Client: The target is a coiled coil domain-containing protein from Methanomicrobiales: MTARTAYEEKIQAQFEEFTAEIEKLKDKARTAKEQAQVDYADQIRDLEALRDDLEKQFETFRASGDEAWDEVRQGLDKAAGELGRALDRALVKLKGL

The starting binder is: SMSTLEERRAEAEEIMREARGADDPSPAGAREFLEQEYERAFARLEELDAAGASKEELLRVARRMLILSILINELDREIAAEEDDDD

Predicted starting complex, target first:
Amino acid sequence: MTARTAYEEKIQAQFEEFTAEIEKLKDKARTAKEQAQVDYADQIRDLEALRDDLEKQFETFRASGDEAWDEVRQGLDKAAGELGRALDRALVKLKGL
Amino acid sequence: SMSTLEERRAEAEEIMREARGADDPSPAGAREFLEQEYERAFARLEELDAAGASKEELLRVARRMLILSILINELDREIAAEEDDDD
Repeated sequence: MTARTAYEEKIQAQFEEFTAEIEKLKDKARTAKEQAQVDYADQIRDLEALRDDLEKQFETFRASGDEAWDEVRQGLDKAAGELGRALDRALVKLKGL
Repeated sequence: SMSTLEERRAEAEEIMREARGADDPSPAGAREFLEQEYERAFARLEELDAAGASKEELLRVARRMLILSILINELDREIAAEEDDDD
């Protein structure tokens, strides 16, 4: 295992965890009262957009081959960081469900 | 399947506590500490790779890098919001 593949495995695992948590939030929103459903829709939409961006950065990383992975890594770091922060904030806000 | 995010959050809180306990506890000072820790972790990951370290060691350091990047993003937003009083 190399430094690059260790990093890739951790990003892959994190992407899968974030995706599962977003699906849990969608399930919670589906069973909530109508007013709460409206409040959650924007948050879930934002989370899904950030997940899609992370997926796109991950595909770029996989496609780069042996290009300077340091630069591609920085893009993945940013995308994962943005989603992780947004998800943490959403979980706190929606805990009252 | 459960609480992996909770474990990440718990580790992140511990790391942030260290950053806030450094010489400059302001958001900018904490960010500087975390950036230095990230650079150290990246250098360590490359060193472990060159030394033929175990998969477990490589993955532990890579996980730390990810947590640090999330915290740096969090502080970057806090710093950007200071002028606007965004909260």

Consultant: All structures and binding outcomes here are computed predictions, not measurements.

Client: The first trial pairs p.Arg9His with p.Leu59Val in the binder. What do the original residues touch?

Consultant: Arg9 grazes target Asp88, while Leu59, in binder helix 3, packs against target Met1, Ala6, Glu9 and Lys10. The pair ranks far worse, with no reliable binding pose. Valine may be too short for that patch, though either mutation could be responsible.

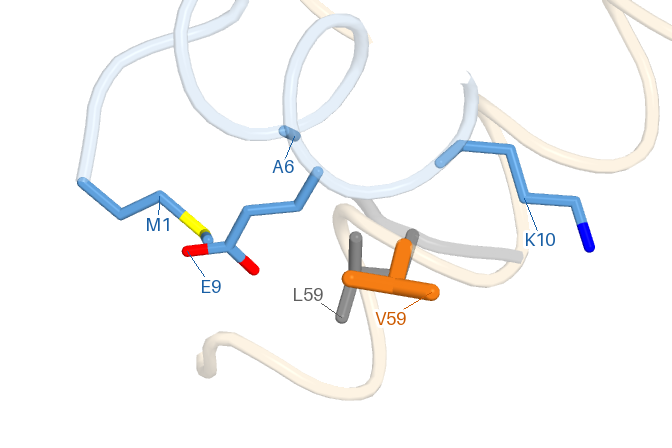
p.Leu59Val, with the old side chain gray, the new one orange, and target Met1, Ala6, Glu9 and Lys10 blue. Only one of the repeated predictions is pictured each time, with dashes for its possible hydrogen bonds; some don't hold up in repeat predictions, and the text doesn't count them.

Client: What about p.Tyr38Phe with p.Ala62Val?

Consultant: Tyr38, in helix 2, hydrogen-bonds to target Arg73 and Asp77; Ala62, in helix 3, rests on target Ala6 and Lys10. This is predicted to impair binding severely, and no dependable pose emerges. Losing the hydroxyl or crowding the alanine's site could explain it.

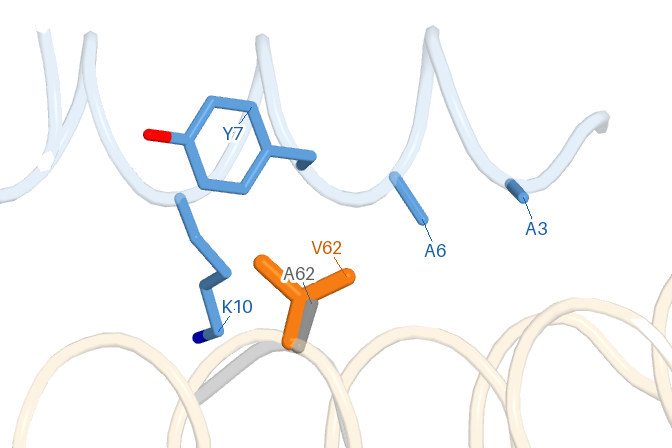
p.Ala62Val overlaid on the earlier pose, near target Ala3, Ala6, Tyr7 and Lys10.

Client: And p.Leu5Phe, p.Leu45Ser and p.Leu59Ala?

Consultant: Leu5 meets target Glu21, Leu45 meets target Ala3, and Leu59 covers its four-residue patch. The variant comes out far behind in the prediction, its placement uncertain. Shrinking two leucines probably sacrifices nonpolar packing.

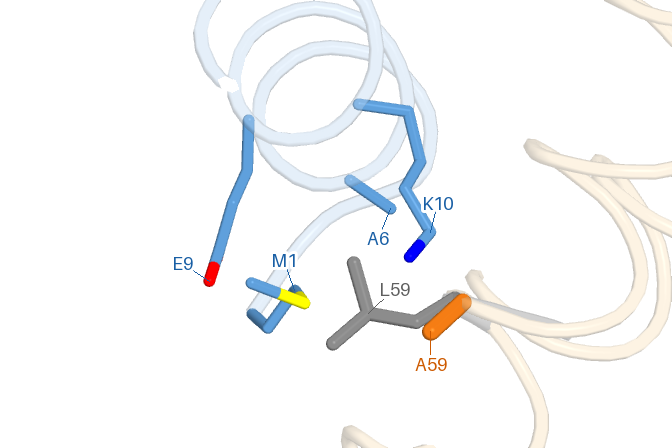
p.Leu59Ala overlaid on the earlier pose, near target Met1, Ala6, Glu9 and Lys10.

Client: How does p.Arg9Glu fare alone?

Consultant: Arg9, in helix 1, only brushes target Asp88. Reversing its charge is expected to hurt, and leaves the pose unresolved. Nearby acidic target residues may repel glutamate.

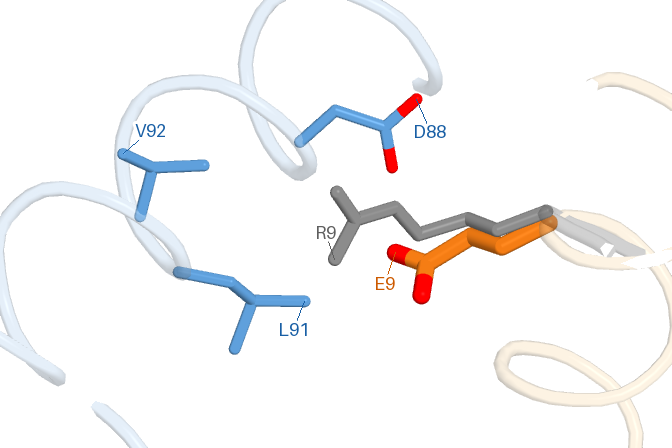
p.Arg9Glu near target Asp88, Leu91 and Val92.

Client: And p.Ala62Ile?

Consultant: Ala62 sets its methyl group against target Ala6 and Lys10. Isoleucine is predicted to be highly damaging, with no convincing pose. The helices probably sit too close here for a branched side chain.

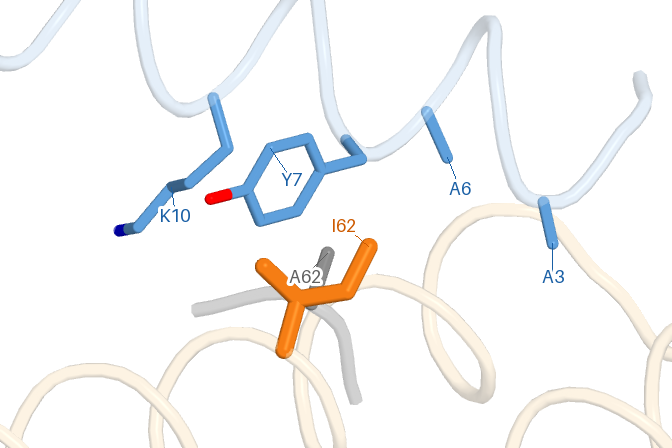
p.Ala62Ile near target Ala3, Ala6, Tyr7 and Lys10.

Client: What happens with p.Thr4Ser, p.Tyr38His and p.Arg77Ser?

Consultant: Thr4 touches target Glu17, Tyr38 bonds to target Arg73 and Asp77, and binder Arg77 lies against the similarly charged target Arg85. The trio ranks better and becomes the template, the design that further mutations build on. Ser4 hydrogen-bonds to Glu17, His38 only skims its partners, and Ser77 still touches Arg85. Binder Arg8 also trades its salt bridge with target Asp88 for one with Glu17. Relieved repulsion and new polar bonds may both contribute.

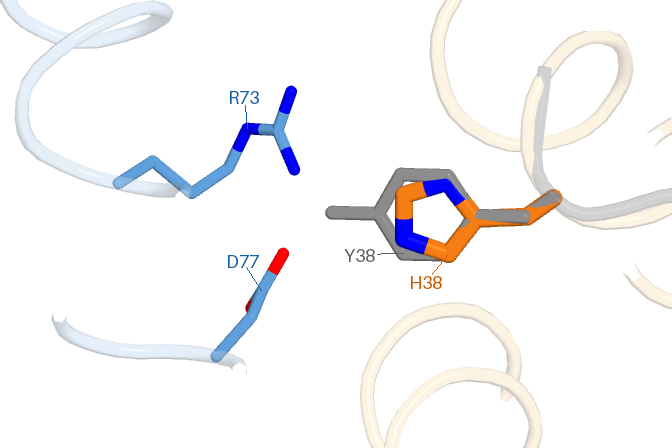
p.Tyr38His beside target Arg73 and Asp77.

Client: Next, p.Leu45Phe, p.Leu59Phe and p.Glu74Gln?

Consultant: Leu45 sits on target Ala3, Leu59 on the patch around target Ala6, and Glu74 scarcely reaches target Arg85. The set is expected to hurt badly and yields no trustworthy pose. Rigid rings may not fit where the leucines do.

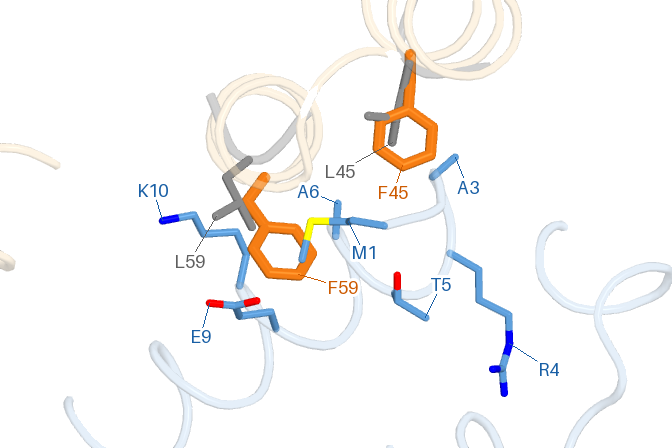
p.Leu59Phe and p.Leu45Phe overlaid on the earlier pose, near target Met1, Ala3, Ala6, Glu9 and Lys10.

Client: What of p.Leu58Met with p.Leu66His?

Consultant: In helix 3, Leu58 contacts target Met1, and Leu66 contacts target Ile11 and Gln14. The pair is predicted to be tolerated, ranking about level, so the template stays. Met58 additionally reaches target Thr2, and His66 hydrogen-bonds to target Tyr7, Gln14 and Asp77. Those bonds may merely repay the cost of burying a polar ring.

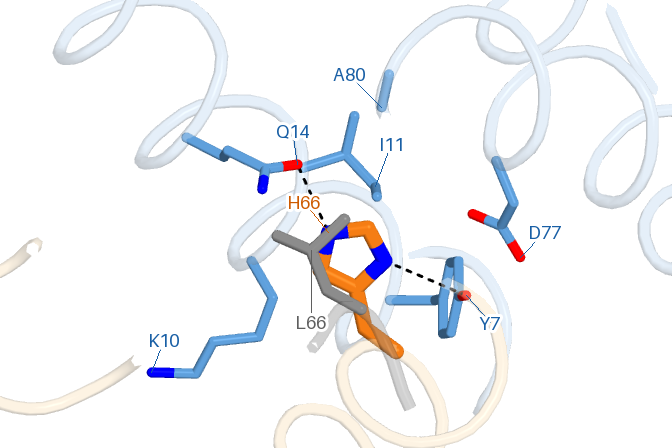
p.Leu66His among target Tyr7, Ile11, Gln14 and Asp77.

Client: And p.Leu45Tyr with p.Leu66Asn?

Consultant: These leucines pack on target Ala3 and on target Ile11 and Gln14, respectively. The variant ranks far worse, without a credible pose. Tyrosine may be too bulky, or asparagine may fill its site poorly.

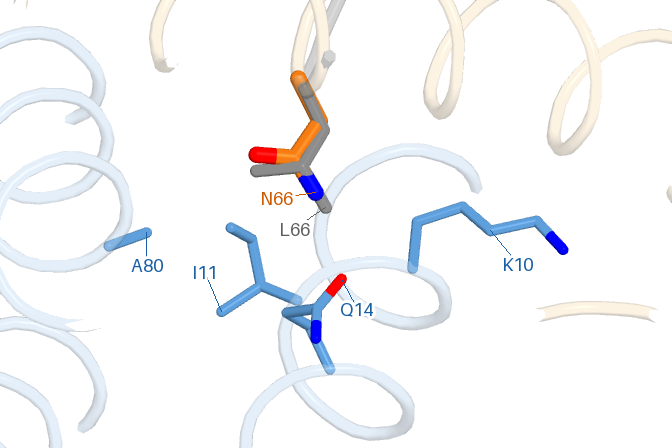
p.Leu66Asn overlaid on the earlier pose, near target Lys10, Ile11, Gln14 and Ala80.

Client: What does p.Asp49Glu do?

Consultant: Asp49, in helix 2, touches target Thr2 and Ala3 and hydrogen-bonds to the Ala3 backbone. Glutamate is predicted to improve binding and joins the template. It keeps the same contacts, while binder Glu74 gains one with target Gly81. The extra reach may ease the backbone bond's geometry, but the contacts don't settle the cause.

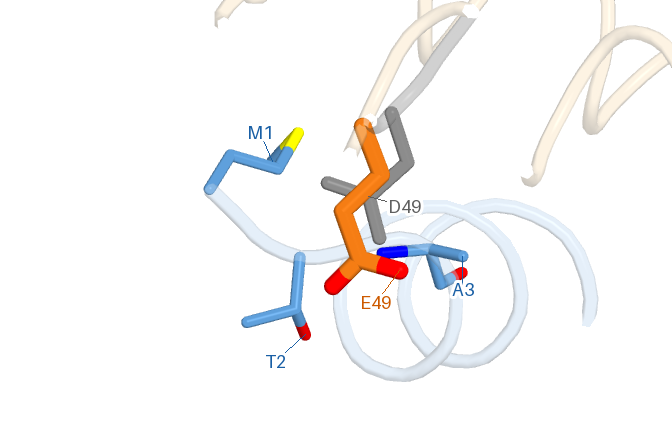
p.Asp49Glu beside target Met1, Thr2 and Ala3.

Client: How about p.Lys55Ser with p.Glu74Lys?

Consultant: Lys55 touches target Met1; Glu74 lies on target Gly81 and Arg85, near the negative target Asp88. This pair comes out ahead in the prediction, and both are carried forward. Ser55 retains Met1, while Lys74 adds target Gly84 and a salt bridge to Asp88. Turning repulsion into attraction is a plausible reason, though serine's share is unknown.

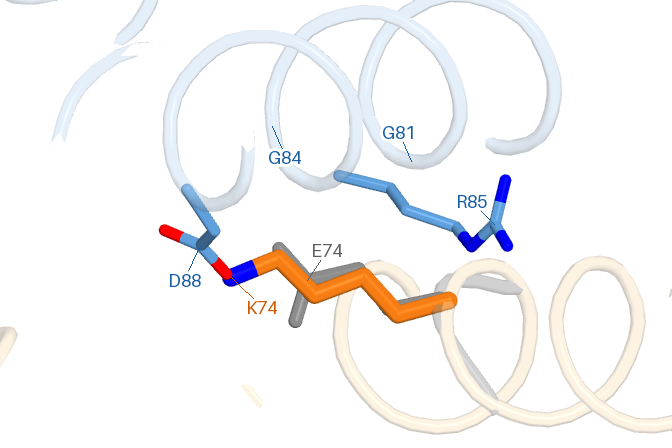
p.Glu74Lys near target Gly81, Gly84, Arg85 and Asp88.

Client: Then p.Met65Val, p.Lys74Arg and p.Ala81Tyr?

Consultant: Met65 packs on target Tyr7 and Arg73, Lys74 bridges to target Asp88, and Ala81 grazes target Arg85. Together the mutations rank worse. Tyr81 packs on Arg85 and Arg74 keeps the bridge, but Arg74 loses target Gly81 and Gly84, and Val65 loses Arg73. Thinner packing may be the cost.

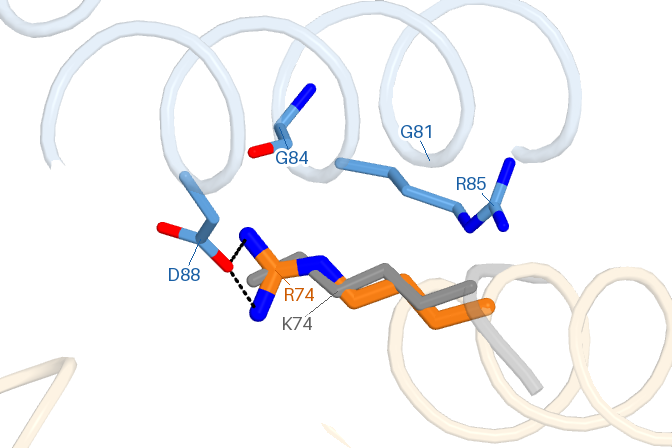
p.Lys74Arg near target Gly81, Gly84, Arg85 and Asp88.

Client: What about p.Val61Thr with p.Ala62Val?

Consultant: Val61 has no persistent target contact, and Ala62 rests on target Ala6. The combination is predicted to be very damaging. Thr61 likewise has no steady partner, while Val62 also meets target Tyr7 and Lys10, and binder His38 loses a hydrogen bond to target Arg73. The added contacts may reflect crowding.

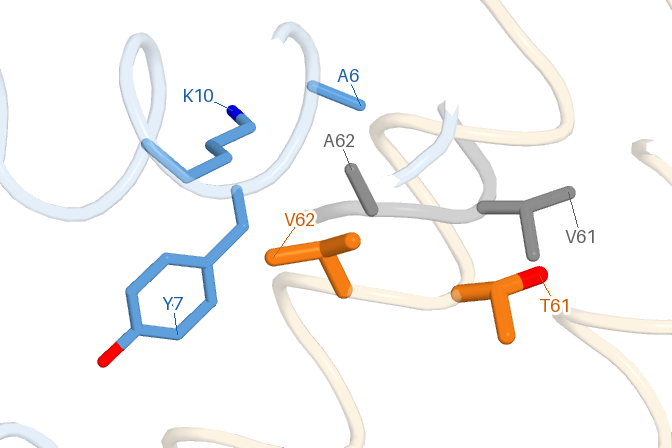
p.Ala62Val and p.Val61Thr near target Ala6, Tyr7 and Lys10.

Client: And p.Leu45Trp, p.Ser77Asp and p.Ala81Gly?

Consultant: Leu45 packs on target Ala3; Ser77 lightly touches target Glu82 and Arg85, and Ala81 just reaches Arg85. The prediction puts this far behind, with no settled pose. Tryptophan may overfill its site, and glycine may weaken helix 3.

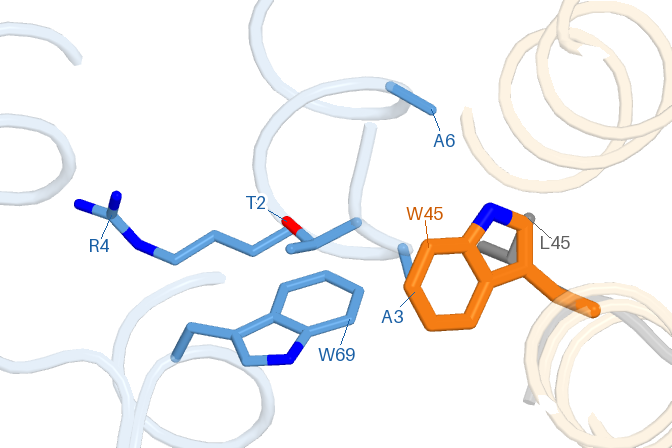
p.Leu45Trp overlaid on the earlier pose, near target Thr2, Ala3, Arg4, Ala6 and Trp69.

Client: How do p.Leu5Ile, p.Ser55Asn and p.Arg63Tyr fare?

Consultant: The original residues contact target Glu17, Met1 and Lys10, respectively. Predicted binding is sharply impaired. Ile5 moves to target Glu21, Asn55 adds a hydrogen bond to the Met1 backbone, Tyr63 stays on Lys10, and binder Lys74 loses target Gly81. These modest shifts don't explain so large a drop.

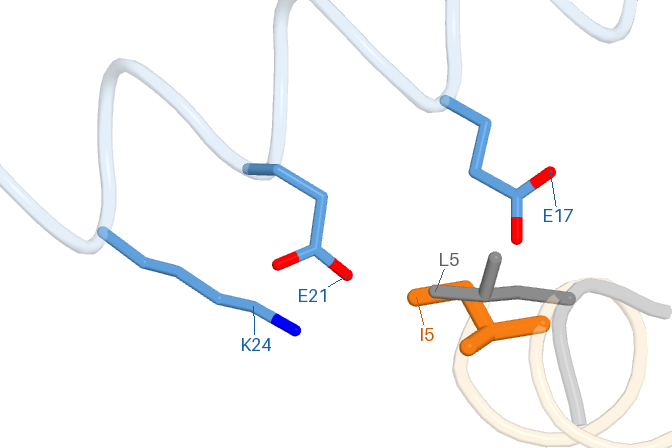
p.Leu5Ile near target Glu17, Glu21 and Lys24.

Client: What about p.Glu49Gly with p.Leu59Thr?

Consultant: Glu49 holds the backbone of target Ala3, and Leu59 spans target Met1, Ala6, Glu9 and Lys10. Replacing both is expected to hurt greatly. The new residues hardly reach the target, and the pose shifts, probably because two anchors near the target's N-terminus vanish together.

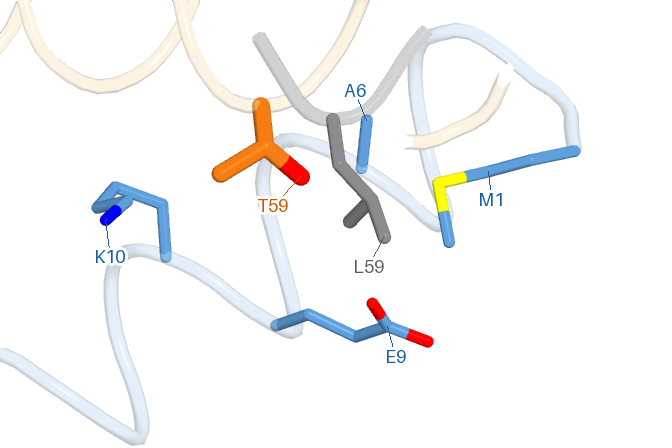
p.Leu59Thr near target Met1, Ala6, Glu9 and Lys10.

Client: And p.Ala62Val by itself?

Consultant: Ala62 sits against target Ala6. Valine ranks far worse. It again meets target Tyr7 and Lys10, while binder His38 loses its bond to target Arg73 and binder Arg9 its salt bridge to target Glu21. Valine alone thus suffices for a large predicted loss, probably by wedging the helices out of position.

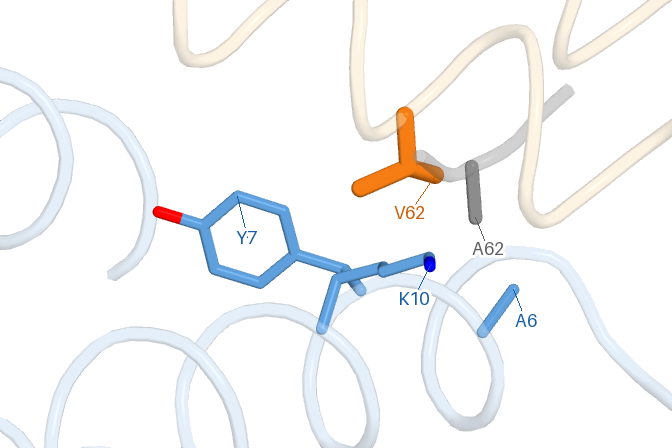
p.Ala62Val near target Ala6, Tyr7 and Lys10.

Client: Which design is best overall?

Consultant: The template carrying p.Thr4Ser, p.Tyr38His, p.Asp49Glu, p.Lys55Ser, p.Glu74Lys and p.Arg77Ser ranks far better than the start, with a confidently predicted interface: SMSSLEERRAEAEEIMREARGADDPSPAGAREFLEQEHERAFARLEELEAAGASSEELLRVARRMLILSILINKLDSEIAAEEDDDD

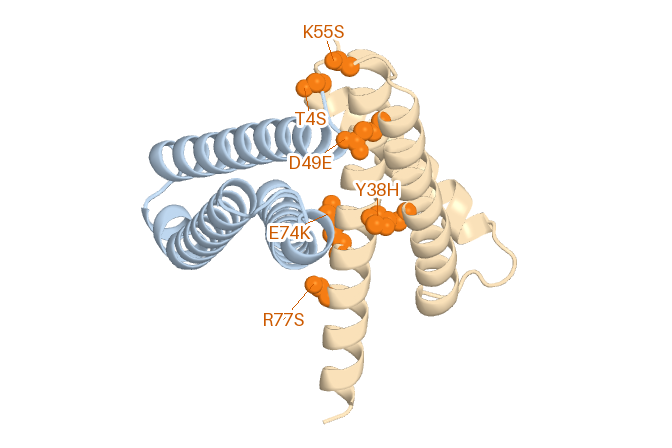
The final complex, with the target pale blue, the binder pale orange, and side chains that differ from the start as orange spheres.

Client: What does this target want from a binder?

Consultant: The predictions favor a snug nonpolar core: binder Leu45 on target Ala3, Leu59 across target Met1 to Lys10, and a small Ala62 against target Ala6. Binder Phe42, Met65 and Leu66 extend the packing to target Trp69, Tyr7 and Ile11, with histidine apparently tolerated at 66.

Around that core, they favor binder Glu49 at the target Ala3 backbone, His38 by target Arg73, Lys74 facing target Asp88, and a neutral Ser77 beside target Arg85. In helix 1, Ser4 and Arg8 engage target Glu17, and Arg9 engages target Glu21. Of these polar choices, only those at 49 and 9 have single-mutation support.

The clearest things to avoid are branched side chains at binder position 62 and a negative charge at 9. Every variant replacing Leu45 or Leu59 also ranks far worse, though always alongside other mutations.